The surface this nanobody covers is a patch of helices and adjoining loops on a DUF86 domain-containing protein from Cytophagales, where hydrophobic side chains lie among charged and polar ones. None of these binders has been made or tested, so all structures and outcomes are computed.

The target's sequence is: MYNTKNLSYICTMLECIEKIFIYSSNFDNVEDFIWANDQQNYNASWGLLLAIGEESKRLDIALKNEYPQIPWRNIAGMRNFLAHDYRGIDYDLVYEVINNNLPNLKEVLIEMVSKVDYDQSLLRDALDSPYYRHIQYLRNKLHD

The starting nanobody is: EVQLVESGGGLVQAGGSLRLSCVASGINFKAAYLAWYRQPPGNERDWVATIVGKHPTYADSVKGRFTVSRDNAKNTLYLQMNSLEPEDTATYYCWDVNKDIWGQGTLVTVSS

Predicted structure:
Amino acid sequence: MYNTKNLSYICTMLECIEKIFIYSSNFDNVEDFIWANDQQNYNASWGLLLAIGEESKRLDIALKNEYPQIPWRNIAGMRNFLAHDYRGIDYDLVYEVINNNLPNLKEVLIEMVSKVDYDQSLLRDALDSPYYRHIQYLRNKLHD
Amino acid sequence: EVQLVESGGGLVQAGGSLRLSCVASGINFKAAYLAWYRQPPGNERDWVATIVGKHPTYADSVKGRFTVSRDNAKNTLYLQMNSLEPEDTATYYCWDVNKDIWGQGTLVTVSS
Repeated sequence: MYNTKNLSYICTMLECIEKIFIYSSNFDNVEDFIWANDQQNYNASWGLLLAIGEESKRLDIALKNEYPQIPWRNIAGMRNFLAHDYRGIDYDLVYEVINNNLPNLKEVLIEMVSKVDYDQSLLRDALDSPYYRHIQYLRNKLHD
Repeated sequence: EVQLVESGGGLVQAGGSLRLSCVASGINFKAAYLAWYRQPPGNERDWVATIVGKHPTYADSVKGRFTVSRDNAKNTLYLQMNSLEPEDTATYYCWDVNKDIWGQGTLVTVSS
């Protein structure tokens, strides 16, 4: 089992993913998503994608190696992957990552919770926090 | 006023199927973050499935047997339950996660 500190990294990444889904899910095309609400949806999603990338660097390497189907290097280098050129950000690639890659990452992160050694109270306290409002489905991992 | 009303529960034999509905009113359904939970008799409420936009996620115990979907034109969340087992017996609730509003539930009983 992996160190308890991985739990907070997993929970943070999951919450970021859920918020991105909320902000992006009601658009039929990339242009509507990018320009909605004076780019508020896009800008918030962009910030959360970067946070996912930074948080993923903190996961134990051995844990990530159990899931080689996930492109961990691209996730960790999210800023460089998507925003290499200020004027050349690939909005289609951003939208594709959100709709096609993040769902797979979410499934893996949920499975990873079962591989981390944590006190039940630690997960319960995290889920009681308003910071983790959108990952309440993890309560199924609690046995009390 | 926001309301979630579940329906479609009933008695079914093991191996059977049911389709649950949750009709929503008073919310922006298209933008809603919705989930199905269930409460087995004498037990705590368990997560079953979540859907946000077109992204469903399932509890391990129901994966492959249950399908969550939504019809935005009808403001309705669905749960298609196949290959039902007695352990699926519970009151099923829909939940608007962002509004923190629950429906009143619909009872599903699976007989052996």

Numbering runs sequentially along each chain and follows no antibody scheme. Each variant is built from the best design so far, the incumbent, and compared with it.

Would Y33A, in the binder's CDR1 loop, disrupt binding? Yes, it is predicted to weaken it. Tyr33 lies against the target's Glu18, Ile22 and His134, and hydrogen-bonds to Glu18 and the His134 backbone. A methyl group presumably cannot replace that ring and hydroxyl, and the variant has no reliable placement on the target.

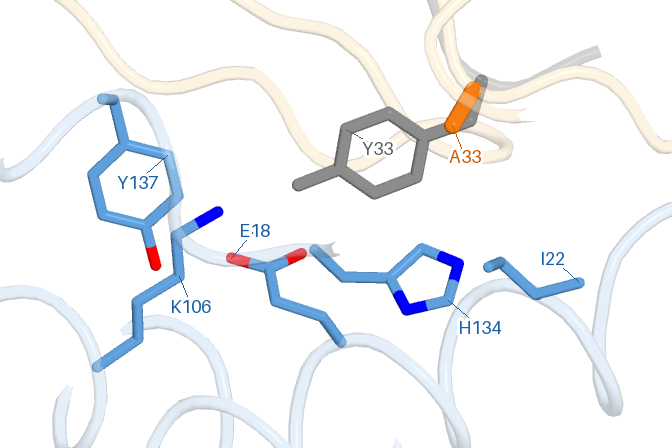
Y33A is shown with the old side chain in gray, the new in orange, and target residues including Glu18, Ile22 and His134 in blue. Only one of the repeated predictions is pictured each time, with dashes for its possible hydrogen bonds; the text counts only contacts that most of the models share.

Should we expect P56V/A59R, both in CDR2, to leave binding intact or change it? The prediction is a change for the better. Position 56 makes no lasting target contact before or after, and position 59 only grazes the target's Asn140 either way. The contacts neither explain the gain nor single out one mutation. Both carry forward in the new incumbent.

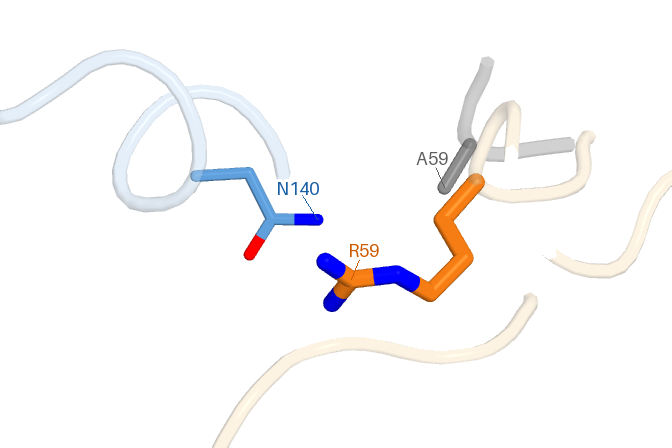
A59R is shown beside the target's Asn140.

Is Y33V/K54R an improvement or a regression? A large predicted regression. In the incumbent, Tyr33 bridges the target's Glu18 and His134, while CDR2's Lys54 rests against the target's Asn99. The variant cannot be placed with confidence. Losing the tyrosine is a plausible cause, though Arg54 may contribute.

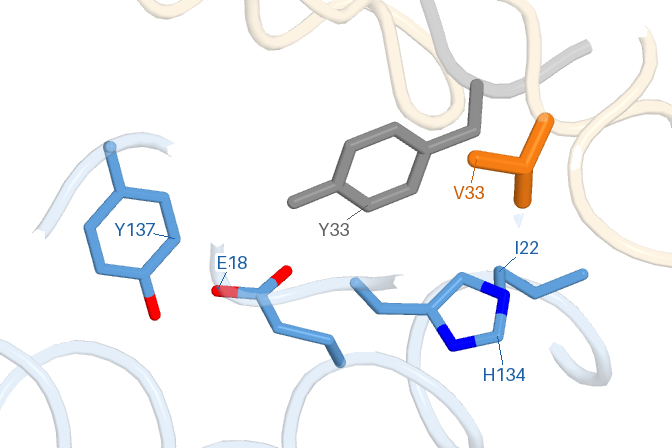
Y33V is shown among the target's Glu18, Ile22, His134 and Tyr137.

Is it correct to say that H55T outperforms the incumbent? No, it is computed to fall far short. CDR2's His55 leans on the target's Phe21, whereas threonine finds no steady partner, perhaps for want of a ring. The binder shifts, gaining framework contacts around the target's Gln136 but losing Tyr33's hold on the target's Glu18.

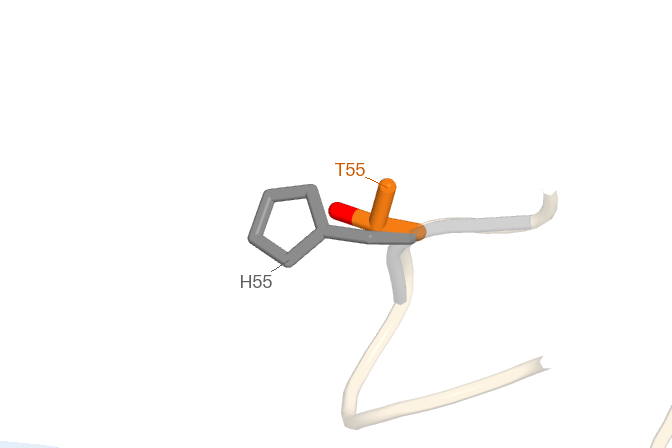
H55T is shown with the two binders superimposed.

How does V52L/V97H bind compared with the incumbent? Far more weakly, by prediction. In CDR2, Val52 touches the target's Phe21 and Ile22, but leucine keeps only Phe21. In CDR3, position 97 trades the target's Arg133 for Ile22 and His134. The binder moves, and its Tyr33 loses Ile22 and the bond to the His134 backbone. Either larger side chain might be crowding the interface.

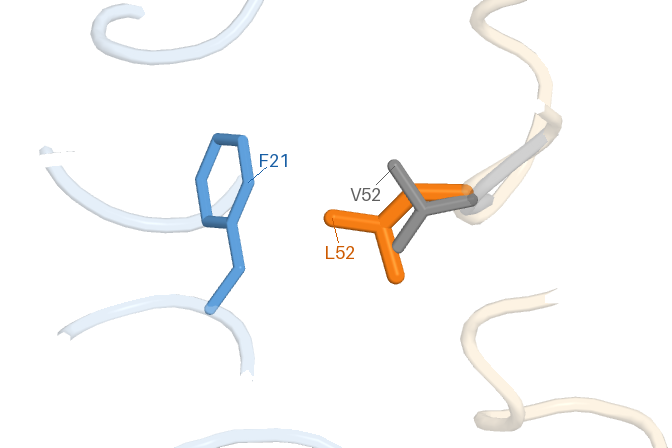
V52L is shown in an overlay beside the target's Phe21.

Would Y33N/N98L disrupt binding? Yes, severely in the model, and no dependable pose emerges. Asparagine is polar but probably too short to span the target's Glu18 and His134 as Tyr33 does. In CDR3, leucine's side chain cannot reproduce Asn98's hydrogen bond to that same histidine. The two effects cannot be separated here.

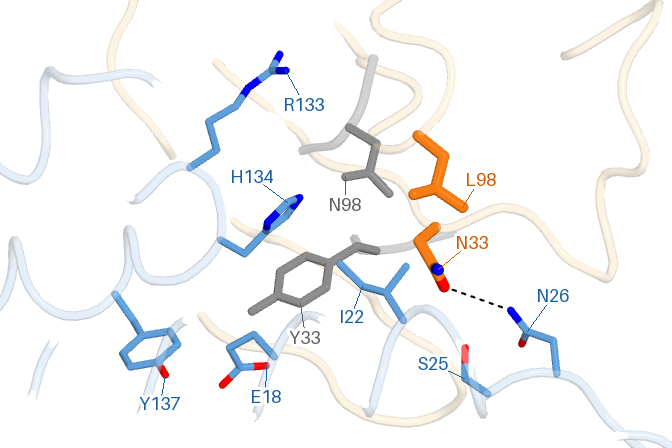
Y33N/N98L is shown with target residues including Glu18, Ile22 and His134.

Should T57P leave binding intact, or change it? It is predicted to change it much for the worse. CDR2's Thr57 touches and hydrogen-bonds to the target's Lys106. Proline removes the hydroxyl and constrains the backbone, and either could explain why the variant's placement becomes uncertain.

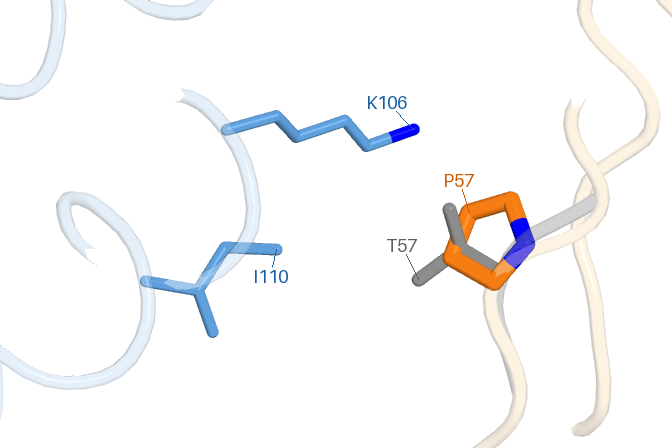
T57P is shown in an overlay with the target's Lys106 and Ile110.

Is T57D an improvement or a regression? A predicted improvement. The hydrogen bond to the target's Lys106 becomes a salt bridge, and Asp57 also meets the target's Tyr137. That attraction seems to outweigh the nearby negative charge of the target's Glu18. In the binder's framework, Tyr37 gains a hydrogen bond to the target's Gln136, and Trp47 exchanges packing against Asn140 for Gln136 and Arg139. The binder's Lys54 leaves the target's Asn99. T57D joins the incumbent.

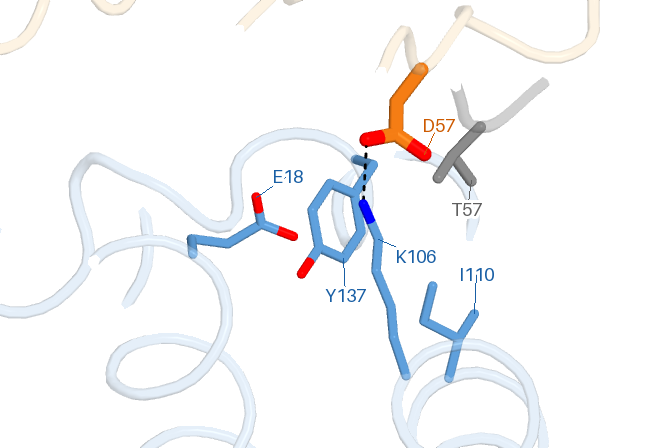
T57D is shown among the target's Glu18, Lys106, Ile110 and Tyr137.

Can we say that D100N outperforms the incumbent? No, predicted binding is about on par. CDR3's Asp100 lies against the target's Arg133 and forms a salt bridge with it. Asparagine, similar in shape but neutral, keeps only the packing, which suggests that the charge is dispensable. The incumbent retains aspartate.

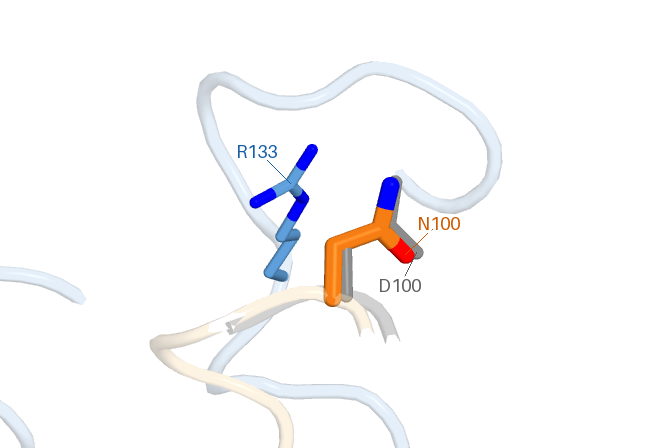
D100N is shown beside the target's Arg133.

How does Y33L compare with the incumbent? It is expected to bind far more weakly, and it finds no convincing pose. Leucine offers hydrophobic bulk that might suit the target's Ile22, but lacks tyrosine's flat ring and its hydrogen bonds to Glu18 and His134. Bulk alone appears insufficient.

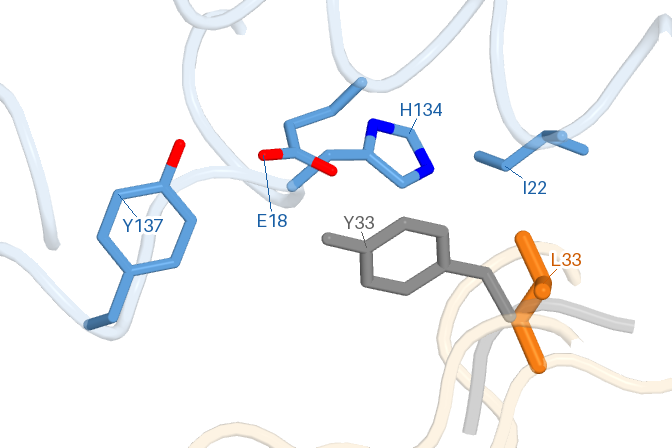
Y33L is shown among the target's Glu18, Ile22, His134 and Tyr137.

Would R59A, which restores the original CDR2 alanine, disrupt binding? Yes, predicted binding falls sharply. Either residue only brushes the target's Asn140, yet with alanine the binder shifts, and its Tyr37 and Trp47 lose their contacts around the target's Gln136 and Arg139. Since Val56 remains, arginine itself matters in this background, although its direct contacts do not reveal why.

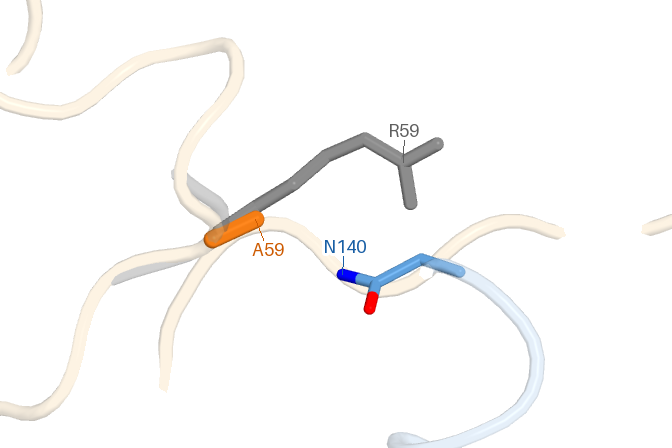
R59A is shown in an overlay beside the target's Asn140.

Should we expect D100T to preserve binding or alter it? The computed result is a change for the worse. Threonine loses the salt bridge and scarcely reaches the target's Arg133, which also loses contact with the binder's Trp95. Tyr37's bond to the target's Gln136 goes too. Given that asparagine is tolerated, lost packing is a likelier cause than lost charge.

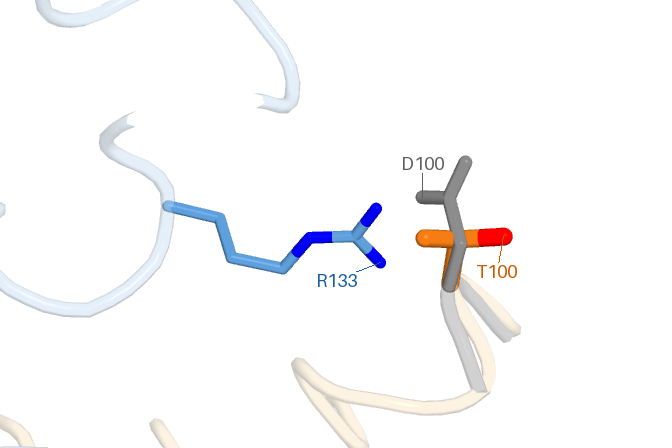
D100T is shown beside the target's Arg133.

Is D100S an improvement or a regression? A large regression, according to the prediction. Little of aspartate's contact with the target's Arg133 survives, and the binder's Tyr37, Trp95 and Val97 lose contacts with Gln136, Arg133 and His134, respectively. Serine may be too small to support this part of the interface.

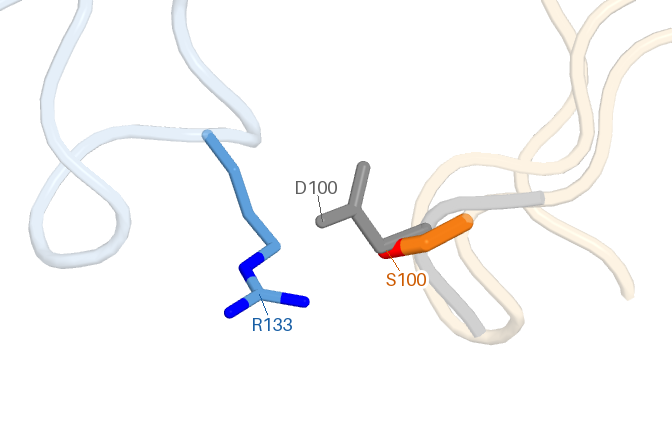
D100S is shown beside the target's Arg133.

Is it correct to say that A31M outperforms the incumbent? Yes, it is predicted to bind better. CDR1's Ala31 hardly reaches the target's Ile22, whereas methionine settles against both Ile22 and Tyr23. Its long, flexible side chain plausibly buries more of this hydrophobic patch. The neighboring binder residue, Lys30, also gains a backbone hydrogen bond to the target's Asn26. A31M carries forward.

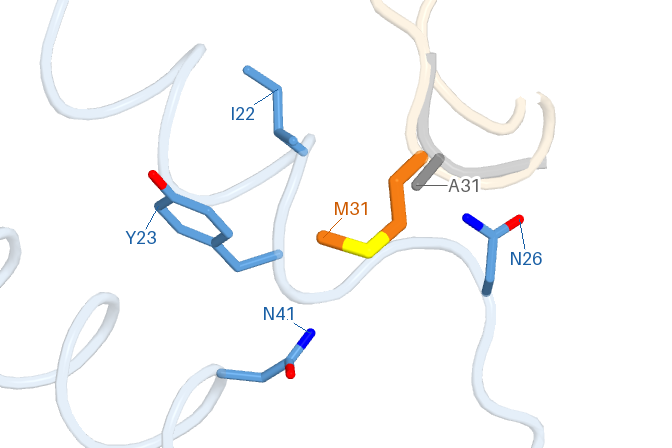
A31M is shown with the target's Ile22, Tyr23, Asn26 and Asn41.

How does V97H alone bind compared with the incumbent? Much more weakly in the model. CDR3's Val97 fits against the target's Arg133 and His134, and with histidine no trustworthy pose remains. A larger, more polar ring probably suits this spot poorly, consistent with the earlier V52L/V97H result.

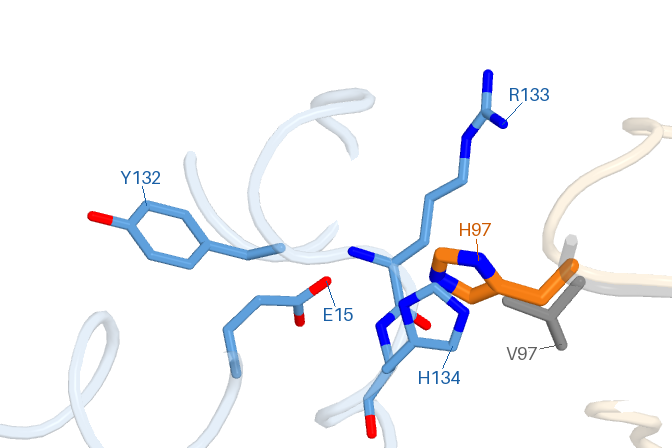
V97H is shown in an overlay with the target's Glu15, Tyr132, Arg133 and His134.

Would D100F disrupt binding? Yes, the predicted loss is large. The salt bridge to the target's Arg133 disappears and the binder docks differently, with Phe100 against target residues including Leu7, Leu122 and Tyr132. The ring may prefer those hydrophobic surroundings, but the new contacts apparently do not compensate for leaving the old arrangement.

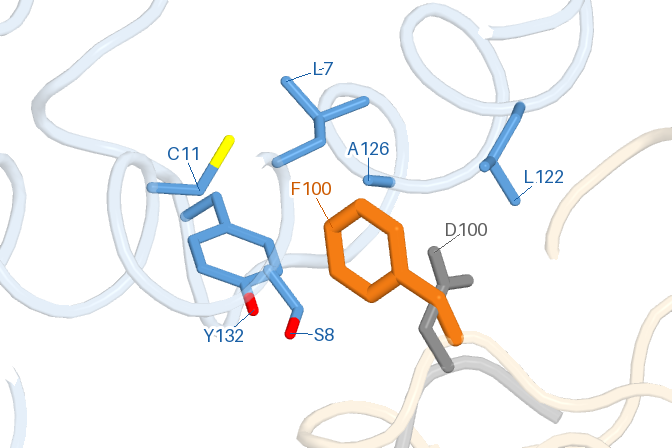
D100F is shown in an overlay with target residues including Leu7, Leu122 and Tyr132.

The best design overall is A31M/P56V/T57D/A59R, which has a confidently modelled interface and is predicted to bind far better than the start.

Its sequence is: EVQLVESGGGLVQAGGSLRLSCVASGINFKMAYLAWYRQPPGNERDWVATIVGKHVDYRDSVKGRFTVSRDNAKNTLYLQMNSLEPEDTATYYCWDVNKDIWGQGTLVTVSS

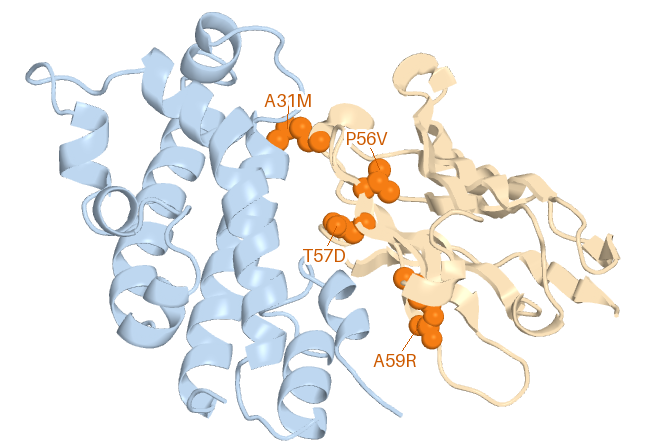
The final complex shows the target in pale blue, the binder in pale orange, and the mutated side chains as orange spheres.

What, then, does this target want from a binder? The predictions favor tyrosine at binder position 33, where it joins the target's Glu18, Ile22 and His134. They favor covering the target's Phe21, Ile22 and Tyr23 with a long hydrophobic side chain at 31 and a histidine ring at 55, alongside Val52. Opposite the target's Lys106 they prefer an acid at 57. Against its Arg133 and His134 they prefer compact valine at 97, with aspartate or asparagine at 100 to keep the packing on Arg133. Arginine at 59 helps for reasons that remain unclear, and Val56's own contribution is unknown. The framework's Tyr37 and Trp47 complete the interface around the target's Gln136.

The predictions argue against smaller, nonaromatic replacements at binder position 33, threonine at 55, proline at 57, alanine at 59, histidine at 97, and either a short hydroxyl side chain or a bulky phenyl ring at 100.